Designing a minibinder against a DUF6169 family protein

The target is a DUF6169 family protein from Arcicella, or possibly one domain of it. Its site combines exposed aromatic and aliphatic side chains with several acidic ones, spread over strands, helices and loops.

Target sequence: MSSKRYNPYQINILEQTQNGFVFYFKTAHEIEYIASFKKADYYFTEDCHQRFNVYDFTLINQQDLQKTKDFRIKDTIHKMIDYFMKENGHAIVYICDGLDDKAEARHRLFQWWYASFATDEYQAHFRKIEFEGYDNYVGILSLKEDMGFESYVNWLEIVG

Starting binder, a helical design of 85 residues: MSISIRVLYLLFFIYKRRGNYKMIDKVLKKFKKLIEKYIKKGDVKNAKLALEYLQVMKELMKDDKERKKIIDEMIKSLKKFLKKN

Predicted complex (target, then binder):
């Protein structure tokens, strides 16, 4: 259910190499974001044969967020992820660490994006990891046809 | 109720990205305890996995002599164990 049209911000590619991509966009509220997709094969062991498909997705805002909800941010996230994933058949890991108070908010934004755009074409697994009093949130995302997804998810097995 | 070695490895990357060395030290302490358990119980499979992880972690900590030394000590213990098993 959506009453708003898809309206991403214009993205700019700051870096495009064999090891990853870096994107930039600025919102109508003057909040600047840097998004990166960098190789994350070394997160996995040699028994994950598809590990070279996996990239670490990071989204960093440059200013404090003090604004009302900006739905265009999730549209822009979708544009970047869809572009990256479909060009080369990649998978991503998205990590929201609990060391600042924003981990849950970033996790909810990513889940909102997934629910809004991704469930028909992508598959995802999300985990909360508690360590030394902090909550960390991790997501694995791939296209539904990615044969490595089960191996990526096994890498994220969480102590109960 | 224990944290798996794979989760500890992921946590290492999380805290390394943030430069939070206090939390990195807590991760390394838990690594050491798990490795001692694997050696005591003769758990070759998990010892091999731990060794693989520590070699990556060592490279990522190459400019941090203190933590690199801690990682090297764990690698040495695992290699000694694996040579005999």
């Amino acid at each position: 259910m959506s009453s708003k049209r898809y309206n991403p911000y214009q993205i700019n590619i700051l870096e495009q190499t064999q090891n990853g991509f870096v994107f930039y966009f600025k919102t109508a509220h003057e909040i600047e974001y840097i998004a990166s997709f960098k190789k994350a094969d070394y997160y996995f062991t040699e028994d994950c044969h598809q590990r070279f498909n996996v990239y670490d997705f990071t989204l960093i805002n440059q200013q404090d967020l003090q604004k009302t909800k900006d739905f265009r941010i999730k549209d822009t996230i979708h544009k970047m992820i869809d572009y990256f994933m479909k060009e080369n058949g990649h998978a991503i890991v998205y990590i929201c660490d609990g060391l600042d108070d924003k981990a849950e908010a970033r996790h909810r934004l990513f889940q909102w994006w997934y629910a809004s755009f991704a469930t028909d074409e992508y598959q995802a697994h999300f985990r909360k990891i508690e360590f030394e009093g902090y909550d960390n949130y991790v997501g694995i995302l791939s296209l539904k046809e990615d044969m490595g997804f089960e191996s990526y998810v096994n890498w994220l097995e969480i102590v109960g | 109720m224990s944290i798996s070695i794979r989760v500890l490895y992921l946590l290492f990357f999380i805290y390394k990205r943030r430069g939070n060395y206090k939390m990195i030290d807590k991760v390394l302490k838990k690594f050491k305890k798990l490795i001692e358990k694997y050696i005591k119980k003769g758990d070759v499979k998990n010892a091999k996995l731990a060794l693989e992880y520590l070699q990556v972690m060592k490279e990522l900590m190459k400019d941090d002599k203190e933590r690199k030394k801690i990682i090297d000590e764990m690698i040495k213990s695992l290699k000694k164990f694996l040579k005999k098993n």

All structures and binding effects described here are computed, not measured. Each variant is built on the current lead, initially the starting binder, and compared with it.

Q: The binder's Met23, in its second helix, rests against target Phe131, Glu132 and Tyr134. What does M23R do?

A: It brings a large predicted loss, with no reliable bound arrangement. A charged group probably suits this largely aromatic patch poorly, despite the nearby glutamate.

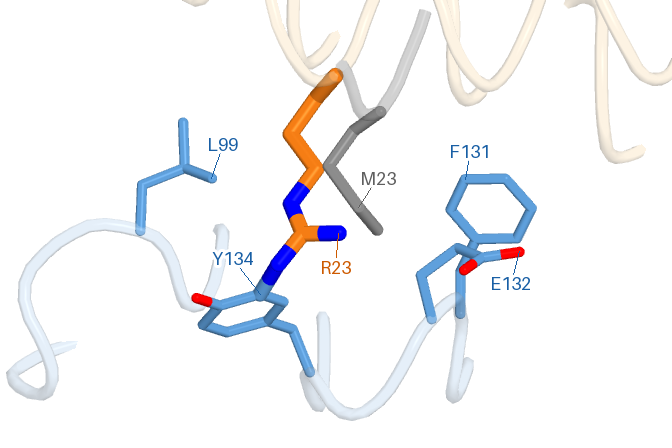
M23R beside target Phe131, Glu132 and Tyr134, with the old side chain gray, the new one orange and target residues blue. In every panel, a dashed line is a polar contact in that particular model; the text counts only contacts that most of the models share.

Q: What about M23V, which puts a smaller nonpolar residue against the same patch?

A: This too is strongly disfavored by the calculation, and the binder's placement is again uncertain. Being nonpolar seems insufficient; methionine's reach and flexibility may also matter.

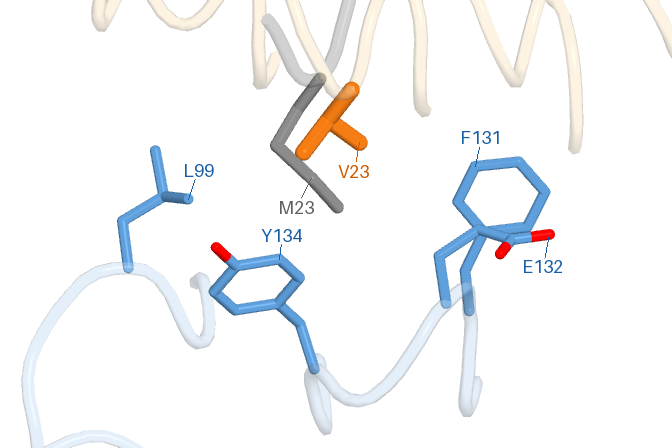
M23V with target Leu99, Phe131, Glu132 and Tyr134.

Q: Arg17, in the binder's first helix, forms a salt bridge with target Asp56 and a hydrogen bond to Thr58. How does R17Y fare?

A: It is computed to be unfavorable. Tyrosine makes neither interaction and only grazes target Tyr42, while the binder's Arg18 loses its bridge to target Asp100. The missing positive charge is a likely cause.

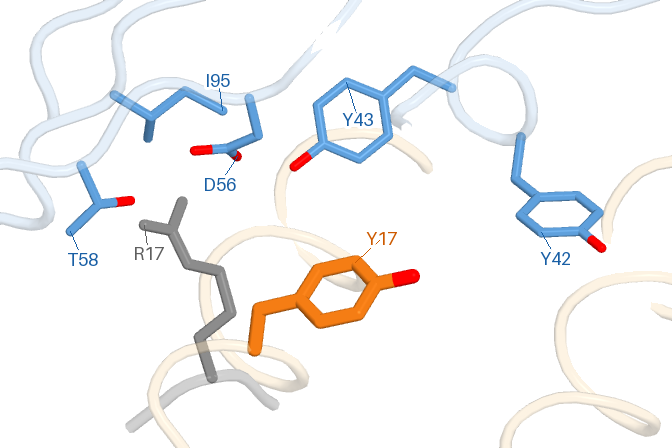
R17Y near target Tyr42, Asp56 and Thr58.

Q: The binder's Arg6 lies against target Trp155, and its Met23 and Lys26 both touch target Phe131 and Glu132. What follows from R6T/M23H/K26H?

A: The predicted loss is large, and no convincing complex emerges. Replacing Met23 is a suspect given the earlier variants, but the three effects cannot be separated.

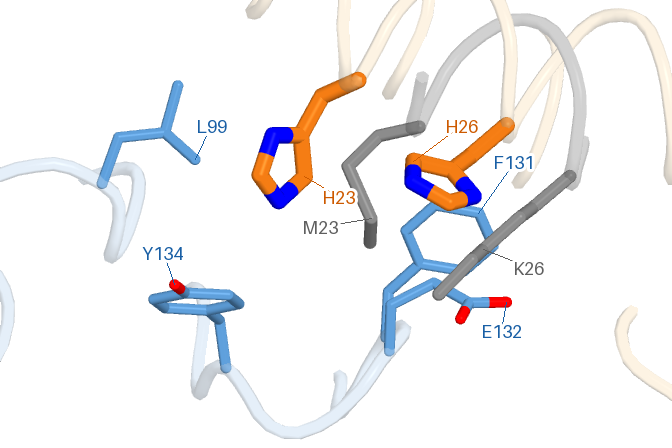
M23H and K26H beside target Phe131, Glu132 and Tyr134.

Q: Ser4, in a loop near the binder's start, touches target Val159. Does S4T matter?

A: The calculation is essentially indifferent, so the lead stays. Threonine hydrogen-bonds to the backbone of target Ile158, and the binder's Arg6 gains a salt bridge to target Asp47. New contacts evidently need not improve a design.

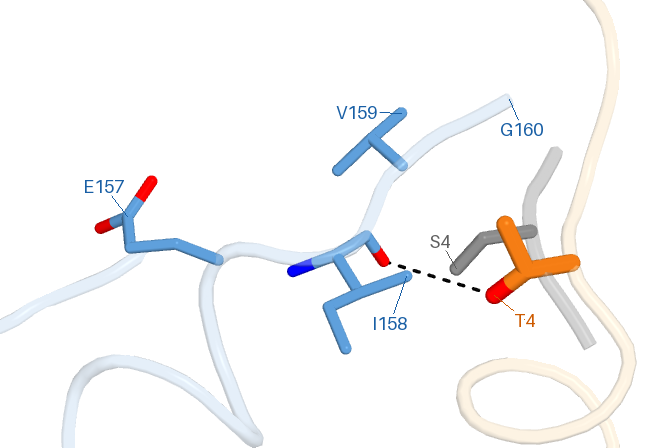
S4T alongside target Ile158 and Val159.

Q: What happens when R17L puts an aliphatic side chain in place of the arginine that binds target Asp56 and Thr58?

A: The calculation disfavors it. Leucine merely brushes target Tyr43 and Asp56. Like tyrosine, it cannot pair with the carboxylate, which suggests that this position needs a charge.

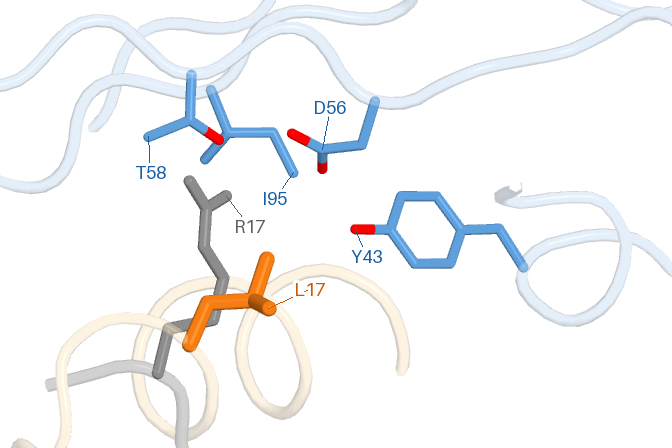
R17L near target Tyr43, Asp56 and Thr58.

Q: Leu11, in the binder's first helix, sits against target Ile129 and Phe131. What comes of L11F?

A: The prediction hardly moves, and the lead keeps leucine. The ring preserves both contacts and reaches target Asn136, so there appears to be room for either hydrophobic residue.

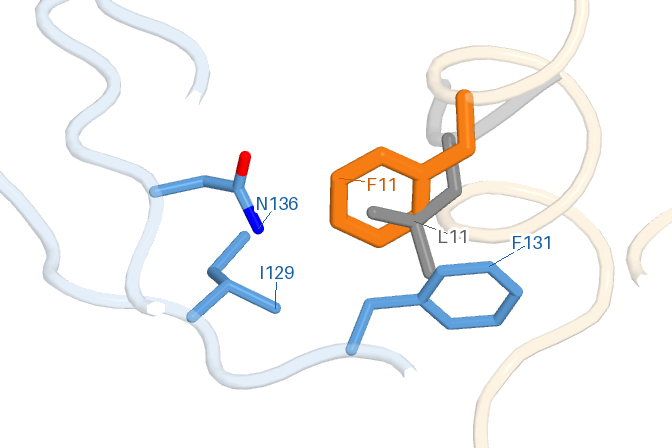
L11F with target Ile129, Phe131 and Asn136.

Q: Leu60, in the binder's third helix, has no consistent contact with the target. What does L60F do?

A: It yields a predicted gain and becomes the current lead. Phenylalanine reaches target Tyr42, so the larger ring plausibly extends the interface across a gap that leucine leaves open.

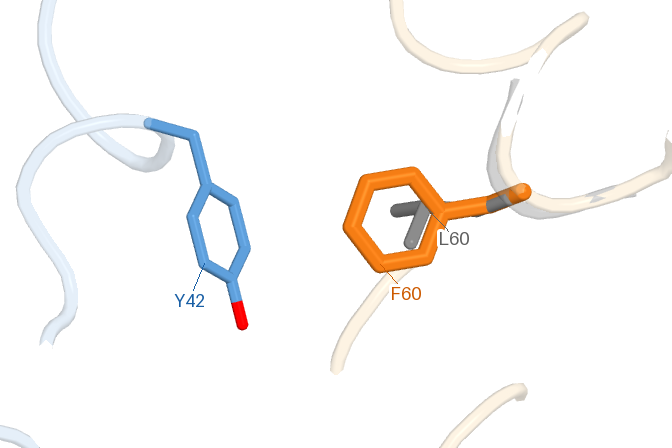
L60F next to target Tyr42.

Q: The binder's Arg17 still engages target Asp56 and Thr58. How does R17K compare?

A: It is favored by the calculation and is carried forward. Lysine keeps the salt bridge and hydrogen bond while also nestling against target Thr58 and Ile95. It seems to supply the charge that tyrosine and leucine lack, in a slimmer shape than arginine.

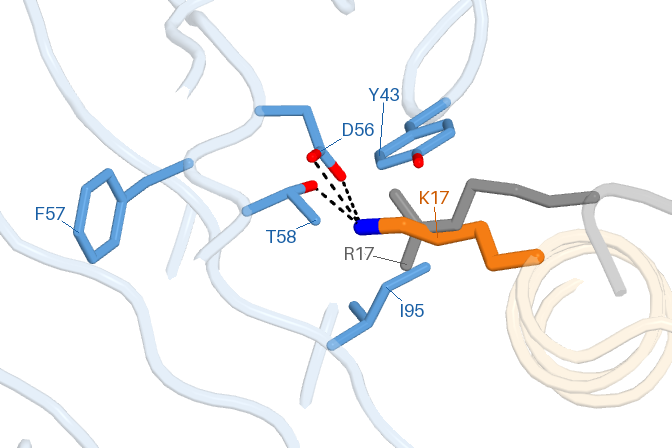
R17K among target Asp56, Thr58 and Ile95.

Q: The binder's Tyr9 and Phe13 lie against target Tyr42 and Tyr43, with Tyr9 also bonding to the Tyr42 backbone. Binder Tyr53 only skims target Thr45 and Trp155. What about Y9H/F13L/Y53M?

A: The combination is computed to be favorable and becomes the current lead. His9 keeps the backbone bond, Leu13 touches both target tyrosines, and Met53 settles on target Thr45. The binder's Leu10 now meets target Tyr43 and Trp155. Less bulky side chains may allow a closer fit, though no single substitution can take the credit.

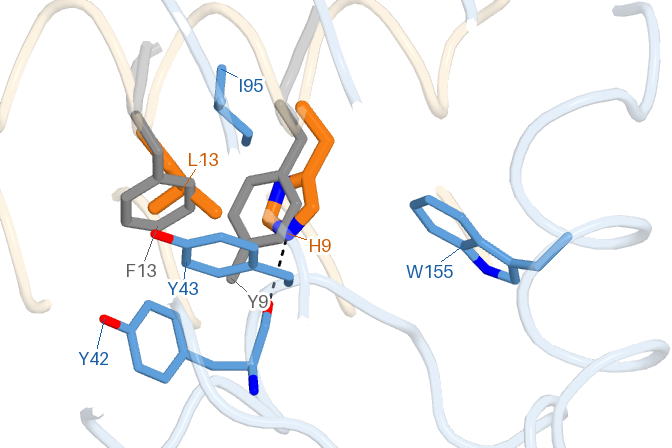
Y9H and F13L with target Tyr42, Tyr43 and Trp155.

Q: The binder's Ile3 touches target Phe131, and its His9 meets target Tyr43 and the Tyr42 backbone. Binder Arg6 now bridges to target Asp47 and lies on Trp155 and Ile158. What is the effect of I3Y/R6K/H9Y?

A: The result is a predicted loss. Tyr3 adds a hydrogen bond to the backbone of target Glu130, and Tyr9 keeps histidine's contacts. Lys6, however, lacks the salt bridge, and the binder's Leu8, Leu10 and Leu11 each give up a contact. These losses may outweigh the new bond, but the blame cannot be assigned.

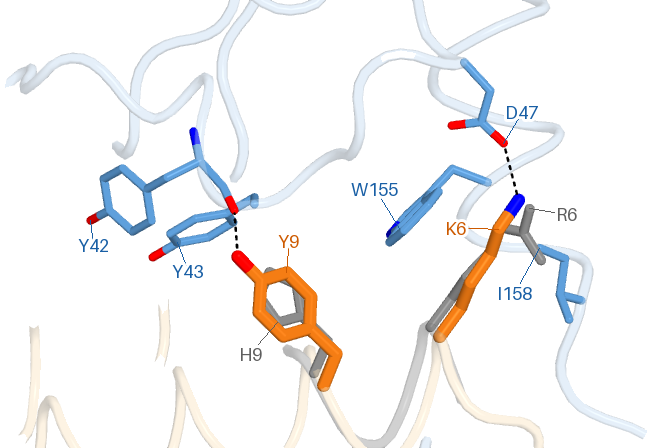
R6K and H9Y near target Tyr42, Tyr43, Asp47 and Trp155.

Q: The binder's Leu10 touches target Tyr43 and Trp155, its Leu13 target Tyr42 and Tyr43, and its Lys30 target Phe131. How does L10F/L13F/K30Y fare?

A: It is disfavored by the calculation. Phe10 additionally reaches target Phe44, Ile95 and Leu156, Phe13 keeps leucine's partners, and Tyr30 hydrogen-bonds to target Glu132. Yet the binder's Glu52 loses its bridge to target Arg51, and binder Val56 leaves target Tyr42. The added bulk may displace the third helix.

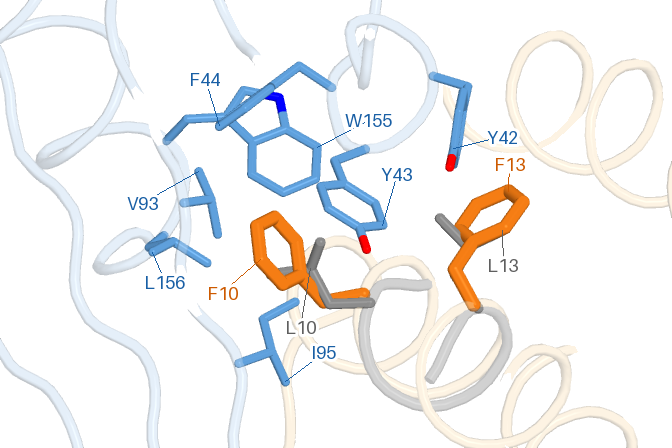
L10F and L13F among target Tyr42, Tyr43, Phe44 and Trp155.

Q: What does R6K do alone, replacing the arginine that contacts target Asp47, Trp155 and Ile158?

A: It is computed to be strongly unfavorable. Of those partners lysine keeps only Trp155, and the binder's Tyr38 loses a hydrogen bond to the backbone of target Gly160. Arginine's broad, flat guanidinium group may be better at holding an acid while lying along a ring.

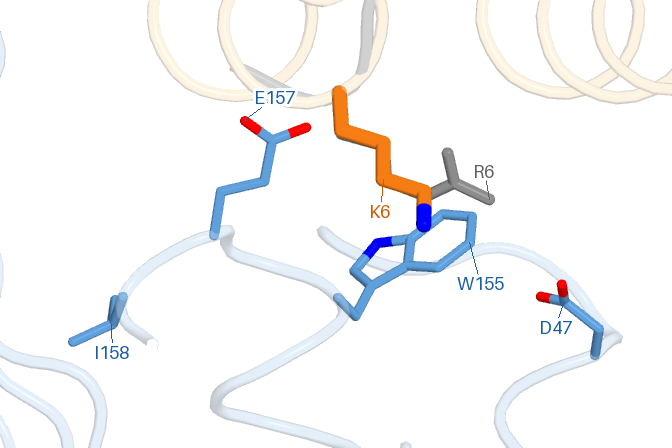
R6K with target Asp47, Trp155 and Ile158.

Q: The binder's Ser4 still rests on target Val159. What about S4N?

A: A loss is predicted. Asparagine bonds to the backbone of target Ile158, as threonine does, but the bond from binder Tyr38 to target Gly160 disappears. The longer side chain may disturb the target's tail.

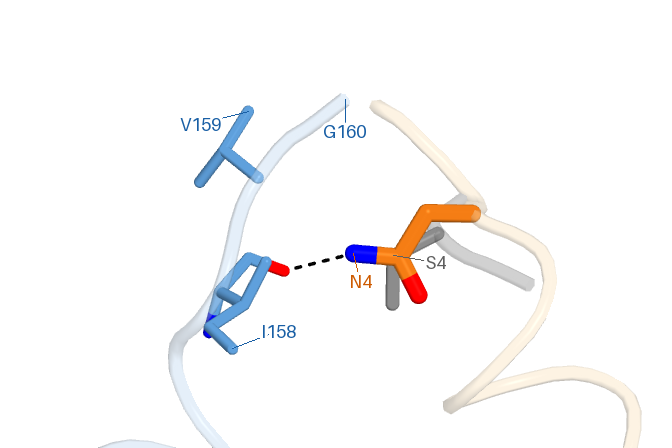
S4N beside target Ile158, Val159 and Gly160.

Q: R6K/L10F/L13F alters the binder's arginine at target Asp47 and its two leucines along target Tyr42, Tyr43 and Trp155. What results?

A: The calculation disfavors it heavily. Lys6 keeps the Asp47 bridge here, and both rings retain the leucines' partners. Still, the binder's Tyr38, Glu52 and Val56 lose their respective contacts with target Gly160, Arg51 and Tyr42. The bridge alone apparently cannot rescue this combination.

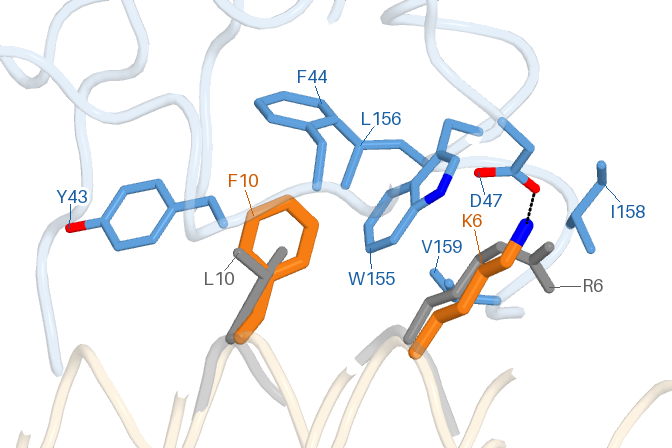
L10F and R6K near target Tyr43, Asp47, Trp155 and Leu156.

Q: How does R6Q, with a neutral side chain, compare with arginine against target Asp47, Trp155 and Ile158?

A: It is computed to be unfavorable, though less so than R6K. Glutamine keeps the Trp155 and Ile158 contacts, but the salt bridge and the binder's Tyr38 bond are gone. Since neutral glutamine fares better than lysine, shape probably matters here as well as charge.

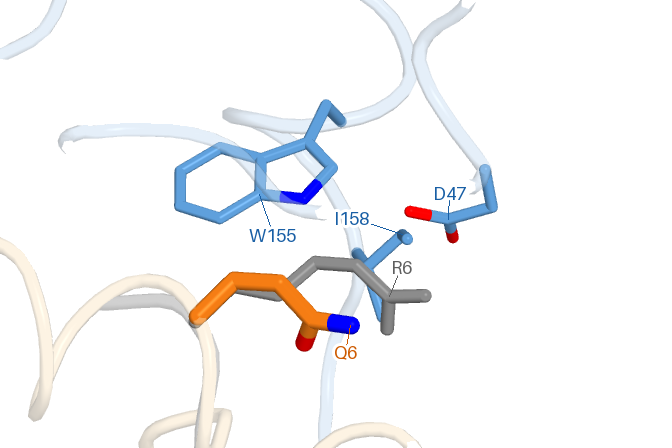
R6Q with target Asp47, Trp155 and Ile158.

The best design overall carries Y9H/F13L/R17K/Y53M/L60F. It shows a large predicted gain over the start, and its interface is modelled with confidence.

Final sequence: MSISIRVLHLLFLIYKKRGNYKMIDKVLKKFKKLIEKYIKKGDVKNAKLALEMLQVMKEFMKDDKERKKIIDEMIKSLKKFLKKN

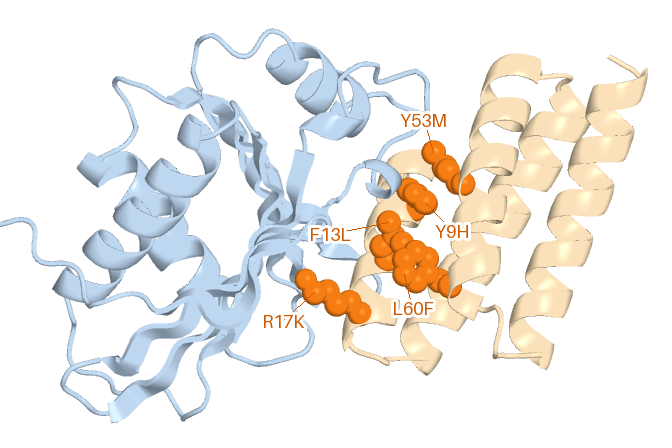
The final complex, with the target pale blue, the binder pale orange and the side chains that differ from the start as orange spheres.

What, then, does this target want? The predictions favor a first helix that lays nonpolar binder residues 7, 8, 10, 11, 13 and 14 across target Tyr42, Tyr43, Ile95, Ile129, Phe131 and Trp155. Positive side chains flank them: binder Arg6 at target Asp47, binder Lys17 at target Asp56, and binder Arg18 at target Asp97 and Asp100. From the other helices, they favor binder Met23 against target Phe131 and Tyr134, and binder Phe60 against target Tyr42. The binder's His9, Leu13 and Met53 are favored as a set.

The predictions argue against replacing the binder's Met23 or Arg6, removing the charge at its position 17, placing asparagine at position 4, or using combinations with phenylalanine at both 10 and 13. Extra contacts are a poor guide when existing ones are lost elsewhere.